Biochemist: The target is a bacterial adenine-specific DNA methylase: MKFTYMKTPLNRYTFKSKKLRIWVENHVEGKVLNLFAGKTKLNCDEVRNDLDPLMPAEYHRDALEFCKSWSGPKFDTVLVDPPYSFRKSMEMYNGKKQSPFNATKDAIVGILNPNGIVMTFGYSSNVMGAVRGFRQEHLLVLSHSGAIHDTLCIIERHYIDKGVLKSKWATTLMEGVKCHPK

The starting design is a minibinder: VKLKAKDGQIDLDFDEEEVPTATIDVRLPGGDAKALIRLLRVILDNDDVSPAIKAFVRRALAELS

A model of the two together, with the target as the first chain:
């Protein structure tokens, strides 16, 4: 599993940060769906959705509705970078029957190619999860100047069950380990 | 485990299939050391991280403090 720490300015539009945009572009695979696309196009094979009709996107649907209505080729990467107000609402969701975001996560599985990835921005609770057959491969910590809290970007892979998940944990001898930067 | 620190970015890559003999000799500049400690703490809070990686991270944090 890979871990990255990156310092970026806080921005309303996540990919306005060139450093983060390049990092994401280097980690996407194949055909990309950007469910909450915003202003900044990525340098990849990207289908863009944003509910705001003023955003540069081919589609302007609700994210759940987009996933349920999609009849085109499936995606190799799905980006899930909802606006802060939407994330905050989902995290404060208590005592209700089911969060709309959980339905969106379930619908993403249906439009994802075998062994496809999902990149989720926000908190660790926003991930696809092992319950949906996903394993985390990369955790990015985004430290923002002038912000109290870091943002997480988590890359998860959807595993097709052919013994890849026989053990969640590898047997590793890690005692007395020191790492020399090379 | 592989550690890279460049331009204010820290990268950690864990190969869980190898018997780890890697040593962390953390002589990073103060800003990079703080960044590494922050990253290591986030790793401990992640429920999907293996016990073997968490055990390594706990030892590394003890050496850095």
């Amino acid at each position: 599993m890979k871990f990255t720490y990156m310092k970026t300015p806080l921005n309303r539009y996540t990919f306005k940060s060139k450093k983060l945009r390049i990092w994401v572009e280097n980690h996407v695979e194949g055909k990309v769906l950007n469910l909450f696309a915003g202003k900044t196009k990525l340098n990849c094979d990207e289908v863009r959705n944003d509910l705001d009709p003023l955003m540069p996107a081919e589609y302007h649907r609700d994210a759940l509705e987009f996933c349920k209505s999609w009849s085109g080729p499936k995606f190799d990467t799905v980006l899930v970078d909802p606006p802060y107000s939407f994330r905050k609402s989902m995290e404060m969701y208590n005592g209700k029957k089911q969060s709309p975001f959980n339905a969106t996560k379930d619908a993403i599985v249906g439009i994802l190619n075998p062994n496809g990835i999902v990149m989720t921005f926000g908190y660790s609770s926003n991930v696809m999860g092992a319950v949906r057959g996903f394993r985390q491969e990369h955790l990015l910590v985004l430290s923002h100047s002038g912000a109290i809290h870091d943002t997480l970007c988590i890359i998860e892979r959807h595993y097709i069950d052919k013994g890849v998940l026989k053990s969640k944990w590898a047997t590793t001898l890690m005692e007395g380990v020191k790492c020399h930067p090379k | 485990v592989k550690l890279k620190a460049k331009d204010g970015q820290i990268d950690l890559d864990f190969d869980e299939e190898e018997v780890p003999t890697a040593t962390i000799d953390v002589r990073l500049p103060g800003g990079d050391a703080k960044a590494l400690i922050r990253l290591l703490r986030v790793i401990l809070d992640n429920d999907d991280v293996s016990p073997a990686i968490k055990a390594f991270v706990r030892r590394a944090l003890a050496e850095l403090s």

Structural biologist: Every structure and outcome here comes from computational prediction, not from measurement.

Biochemist: What would you expect D7W+R38Q to do to binding strength?

Structural biologist: It is predicted to weaken it. Arg38, in the binder's first helix, lies against target Tyr5, hydrogen-bonds to Ser143 and forms a salt bridge with Asp150. Gln38 hydrogen-bonds to Tyr5 and Asp150 but has no charge to offer. In a binder loop, Trp7 loses Asp7's backbone hydrogen bond to target Lys19. The pose shifts, and a new backbone bond from binder Gly8 to target Lys7 apparently cannot compensate. Either substitution could be responsible.

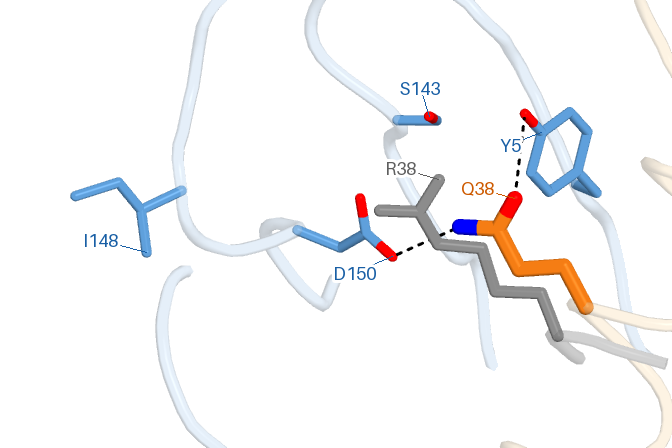
R38Q beside target Tyr5, Ser143, Ile148 and Asp150, with the old side chain gray, the new one orange and target residues blue. Here and below, any dashes link polar atoms that lie close in one sampled model; the text counts only contacts that most of the models share.

Biochemist: Would F14Y+P20E help or hurt the interaction?

Structural biologist: Hurt it badly, by prediction. Phe14, on the binder's second strand, pairs its backbone with target Met1 and rests its ring on Phe3, whereas the variant cannot be placed reliably. A hydroxyl may suit that greasy spot poorly, or losing Pro20, which has no steady target contact, may loosen its loop.

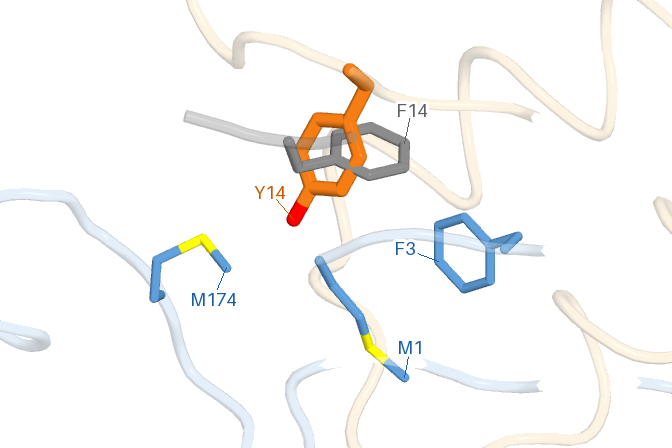
F14Y with target Met1, Phe3 and Met174.

Biochemist: Is the binder worse than its parent after L39N+I53K?

Structural biologist: Yes, it is predicted to bind far worse, with no dependable pose. Leu39, in the first helix, nestles against target Phe3, Thr4, Tyr5 and Val141, a largely hydrophobic patch where a polar amide is probably costly. Ile53, in the second helix, has no steady target contact here, but lysine could disturb the binder's own packing.

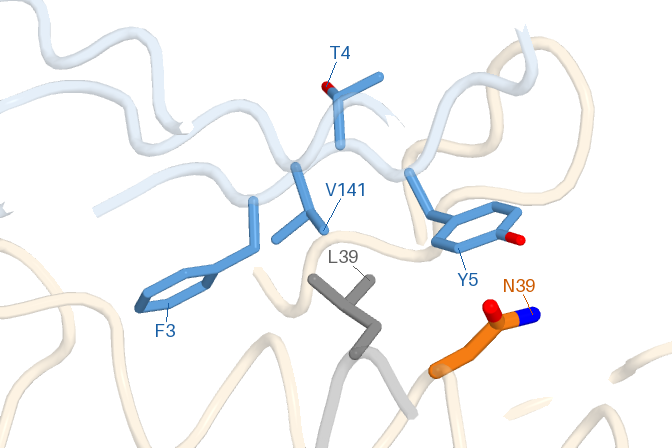
L39N with target Phe3, Thr4, Tyr5 and Val141, the variant laid onto the parent's pose.

Biochemist: What happens to binding in the K2Y+L3I variant?

Structural biologist: Predicted binding goes down. Both positions lie on the binder's first strand, and neither holds a target contact before or after. Yet the pose moves, separating binder Ile10 from the target's Tyr5 side chain and binder Val42 from target Leu139. The effect seems indirect, perhaps passing through the binder's fold.

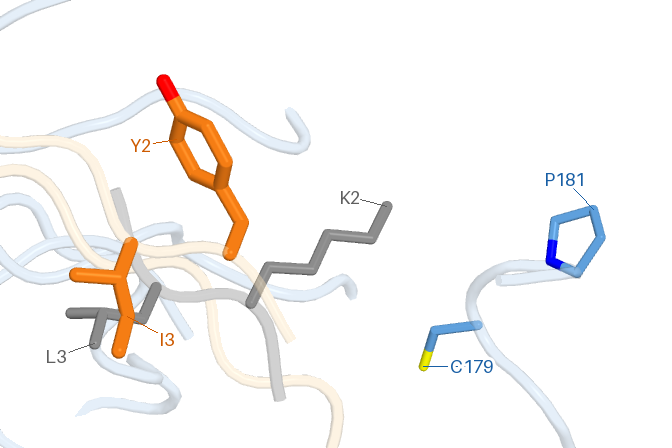
L3I and K2Y with target Cys179 and Pro181.

Biochemist: Can L12F+F14A+R59V+E63I out-bind the parent?

Structural biologist: No, it falls far short in the prediction, and no convincing complex forms. Binder Leu12 and Phe14 pair their backbones with target Phe3 and Met1, and both side chains cover Phe3. Enlarging one while truncating the other plausibly spoils that fit. The second-helix positions 59 and 63 have no steady target contacts in the parent, though their substitutions may contribute.

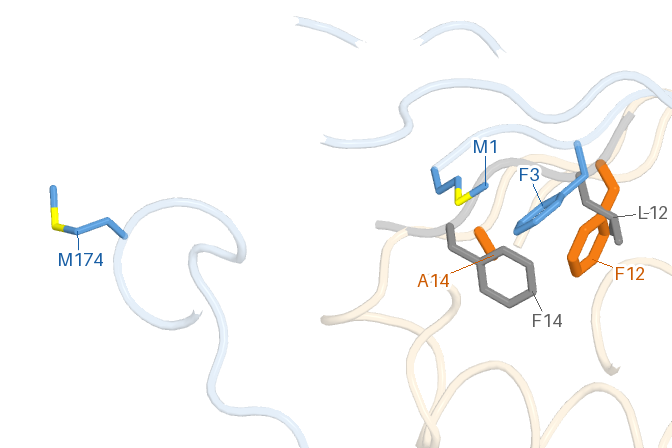
L12F and F14A with target Met1, Phe3 and Met174.

Biochemist: Does L12S+E16K+I53E+F56V hurt binding?

Structural biologist: Yes, the modelled loss is large, leaving no trustworthy pose. Serine is probably too small and polar to cover target Phe3 as binder Leu12 does. Binder Glu16, Ile53 and Phe56 make no lasting target contact, but replacing the two hydrophobic helix residues could undermine the fold, so the blame cannot be assigned.

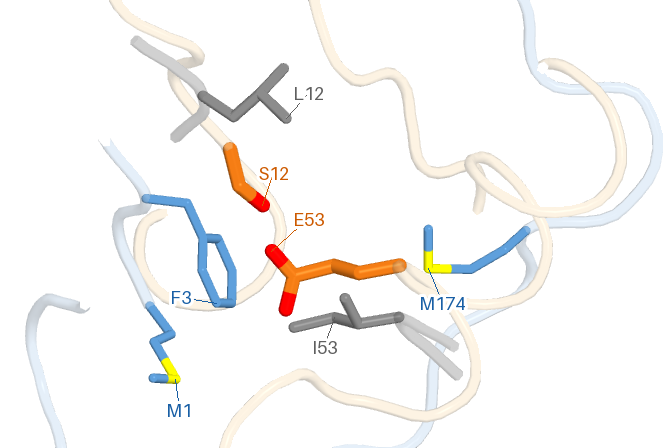
L12S and I53E with target Met1, Phe3 and Met174, the variant laid onto the parent's pose.

Biochemist: What do you expect from I10T+V19W+D47W+R59I?

Structural biologist: Much weaker predicted binding, and the binder finds no settled position. Its Ile10 pairs with the backbone of target Tyr5 and leans on the ring, for which threonine offers less hydrophobic surface. The bulky tryptophans enter loops where Val19 has no steady target contact and Asp47 only grazes target Lys168 and Trp169. They, or R59I, could also matter.

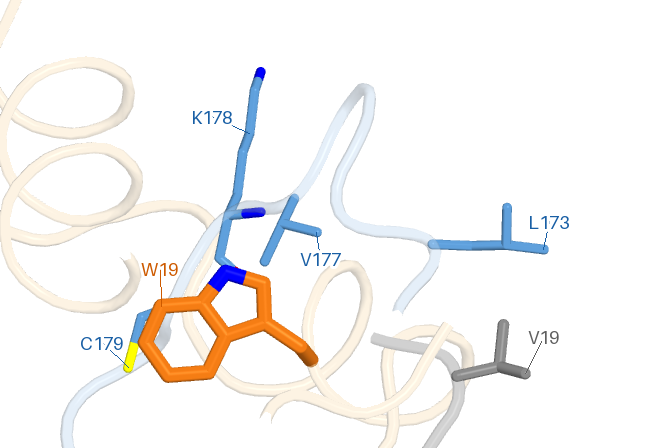
V19W with target Leu173, Val177, Lys178 and Cys179, the variant laid onto the parent's pose.

Biochemist: Would I10M+D11L help or hurt?

Structural biologist: Hurt, and by a large predicted margin. On the binder's second strand, Met10 keeps the backbone bond to target Tyr5 but loses isoleucine's side-chain packing. Leu11 trades Asp11's hydrogen bond to target Thr4 for contact with Lys2, and the pose shifts. This suggests that backbone pairing needs support from well-matched side chains.

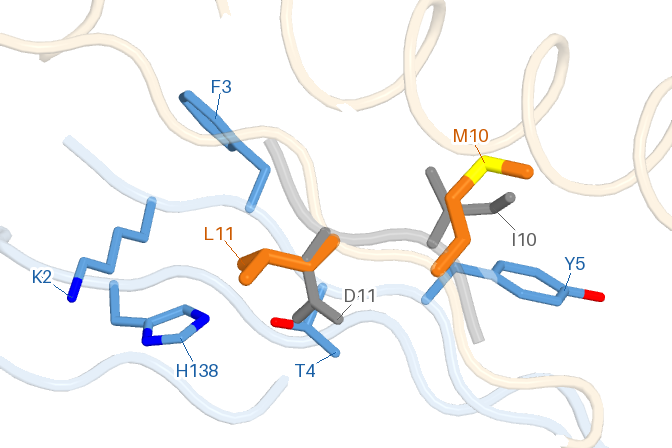
I10M and D11L with target Lys2, Phe3, Thr4, Tyr5 and His138.

Biochemist: Does D11Y+P20V+I24W+I43V make a worse binder than the parent?

Structural biologist: Yes, far worse in the model, with no credible placement. D11Y removes the carboxylate that hydrogen-bonds to target Thr4, and I43V shortens a first-helix side chain touching target Phe3. Binder Pro20 and Ile24 have no steady target contacts but may shape their loop. Any of these could contribute.

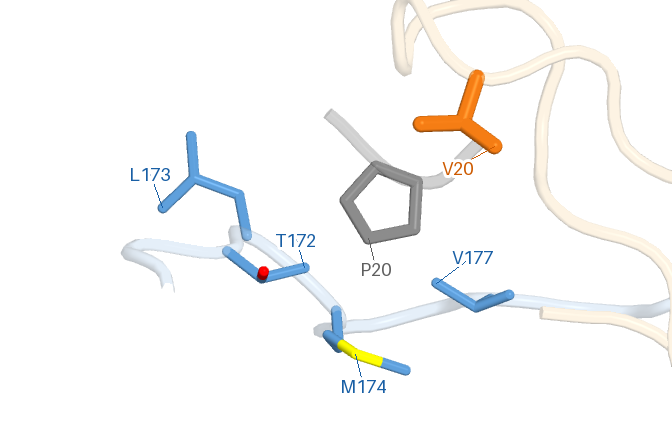
P20V with target Thr172, Leu173, Met174 and Val177, the variant laid onto the parent's pose.

Biochemist: Where does binding go with D13E+D48G?

Structural biologist: It is expected to go up, and this variant becomes the parent. Binder Glu13 lies against target Lys2, as Asp13 does. In the loop between the helices, Gly48 gives up Asp48's hydrogen bond to target Gln136 and only brushes that residue and Met1. The pose adjusts: binder Asp7 leaves target Lys19 and binder Val42 leaves Leu139, while binder Ile53 now reaches Phe3. Glycine may let the loop settle better, but the contacts do not clearly explain the gain.

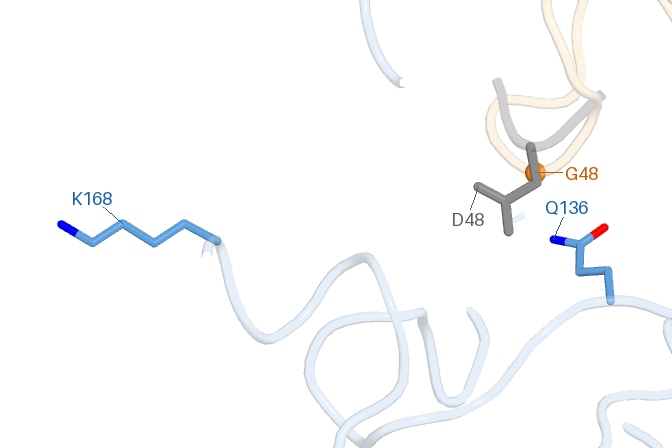
D48G with target Gln136 and Lys168.

Biochemist: Can Q9H+I53D out-bind this new parent?

Structural biologist: No, it is predicted to fall short. On the binder's second strand, Gln9 rests against target Thr4, whereas His9 only skims Thr4, Tyr5, Met6 and Lys19. Asp53 loses Ile53's contact with target Phe3, although binder Leu12 regains that ring as the pose shifts. A charge beside an aromatic patch is a plausible liability, though it is not tested alone.

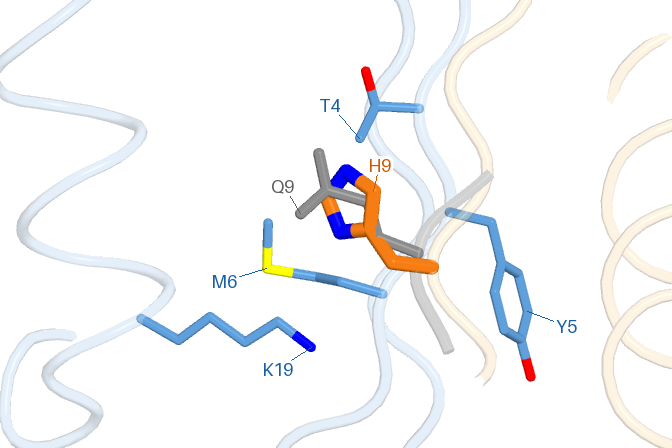
Q9H with target Thr4, Tyr5, Met6 and Lys19, the parent laid onto the new pose.

Biochemist: Does Q9D+V49M hurt binding?

Structural biologist: Yes, computed binding is weaker. Binder Asp9 exchanges the Thr4 contact for a salt bridge with target Lys19 and a hydrogen bond to the Lys7 backbone. In the binder's loop, Met49 touches target Met1 and Phe3, as Val49 does. Binder Leu12 and Val42 also gain contacts with target Phe3 and Leu152, respectively, so the contacts leave this loss unexplained.

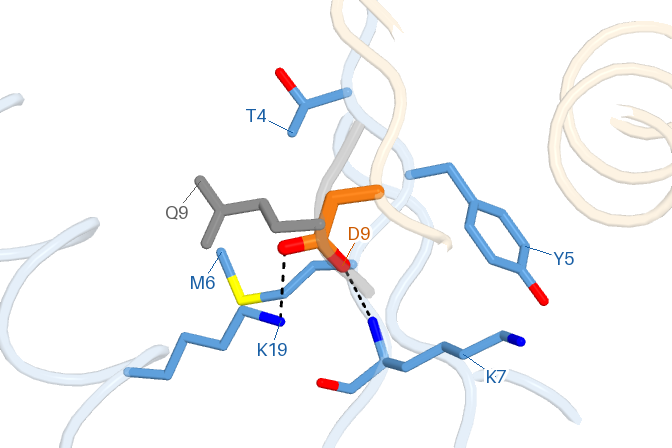
Q9D with target Thr4, Tyr5, Met6, Lys7 and Lys19.

Biochemist: What should Q9H+F14L+E17D+V42H do to binding strength?

Structural biologist: Strengthen it, by prediction, so this becomes the parent. In the binder's first helix, Val42 touches target Val141, while His42 also reaches Leu152 and hydrogen-bonds to Asp150. Binder Leu14 preserves the Met1 pairing and Phe3 contact, His9 rests on target Met6, and Asp17 has no steady target contact. Binder Leu12 gains packing with Phe3, and Arg38 with Asp150. No single substitution can claim the credit, and Q9H also appears in a variant predicted to be weaker.

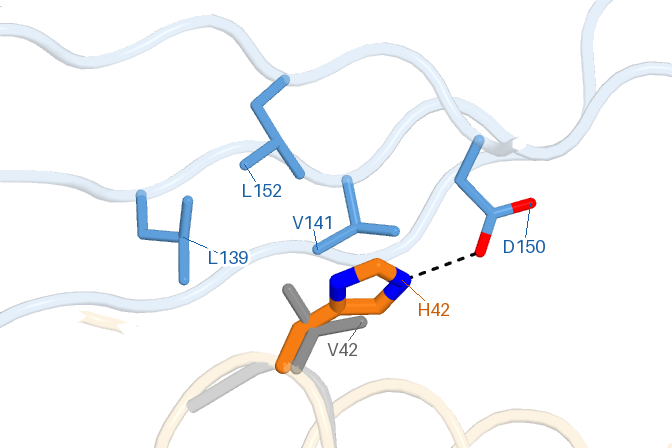
V42H with target Leu139, Val141, Asp150 and Leu152.

Biochemist: Would T23E+K34R+D47P+F56Y help or hurt?

Structural biologist: Neither, really, according to the prediction, so the parent stays. Binder positions 23, 34 and 56 have no steady target contact either way, and loop position 47 swaps a glancing touch on target Trp169 for one on Ser124. These peripheral positions seem to tolerate this combination.

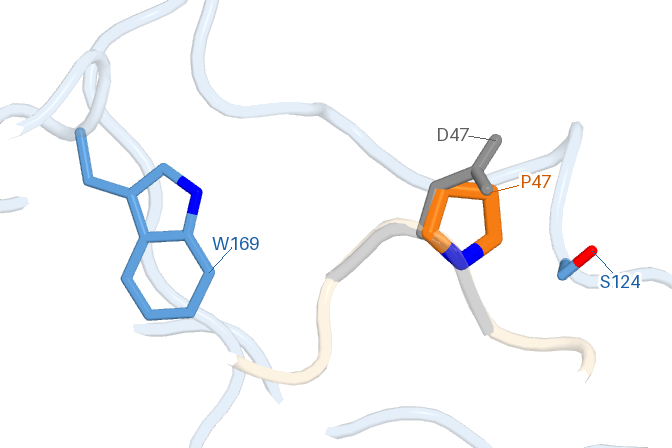
D47P with target Ser124 and Trp169.

Biochemist: Is the binder worse after D15R+H42A?

Structural biologist: No, it is expected to bind about the same, and the parent is kept. Binder Ala42 loses the hydrogen bond to target Asp150 and merely grazes Leu139 and Val141, while binder Arg38 loses its packing against Asp150. Loop position 15 has no steady target contact as either residue. Unless D15R masks a loss, histidine's extra contacts matter less than they appear to.

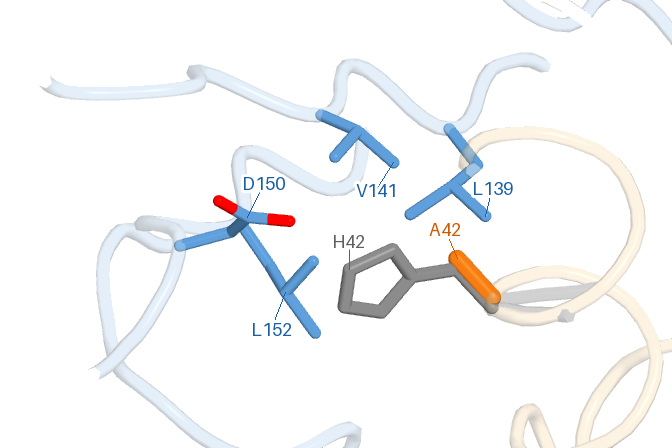
H42A with target Leu139, Val141, Asp150 and Leu152.

Biochemist: Which design is best overall?

Structural biologist: The one carrying D13E+D48G and Q9H+F14L+E17D+V42H. It has a confidently modelled interface and is predicted to bind far better than the start.

Its sequence is: VKLKAKDGHIDLELDEDEVPTATIDVRLPGGDAKALIRLLRHILDNDGVSPAIKAFVRRALAELS

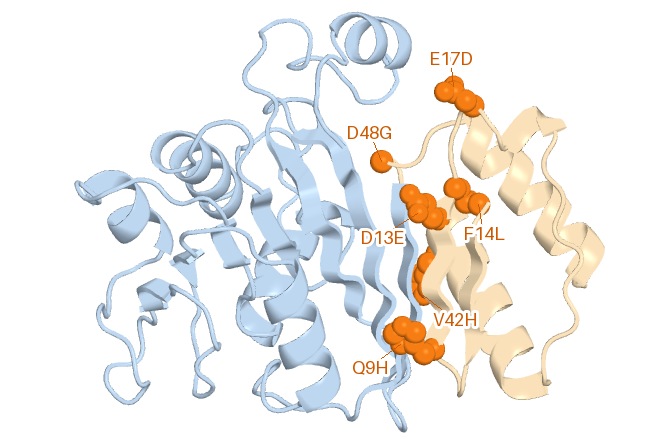
The whole final complex, with the target pale blue, the binder pale orange and side chains that differ from the start as orange spheres.

Biochemist: What does this target want from a binder?

Structural biologist: The predictions favor a strand that pairs through binder positions 10, 12 and 14 with target Tyr5, Phe3 and Met1. Its side chains should be hydrophobic: isoleucine at 10, leucine at 12, and leucine or phenylalanine at 14. Between them, binder Asp11 hydrogen-bonds to target Thr4, and an acidic residue at 13 lies beside target Lys2.

Binder Leu39, Ile43, Val49 and Ile53 complete the nonpolar cover over target Phe3, while binder Arg38 rests on Tyr5 and supplies a positive charge for Asp150. At the edges, binder Asn46 hydrogen-bonds to target Gln136 and Pro51 meets Trp169. Position 42 appears to accept histidine or alanine, and glycine at 48 accompanies a predicted gain.

The predictions argue against polar or charged residues at binder positions 12, 39 and 53, and against giving up Asp11 or Arg38, although each warning rests on combined substitutions. They also suggest caution with residues that may support the fold, and with assuming that an added salt bridge will improve predicted binding.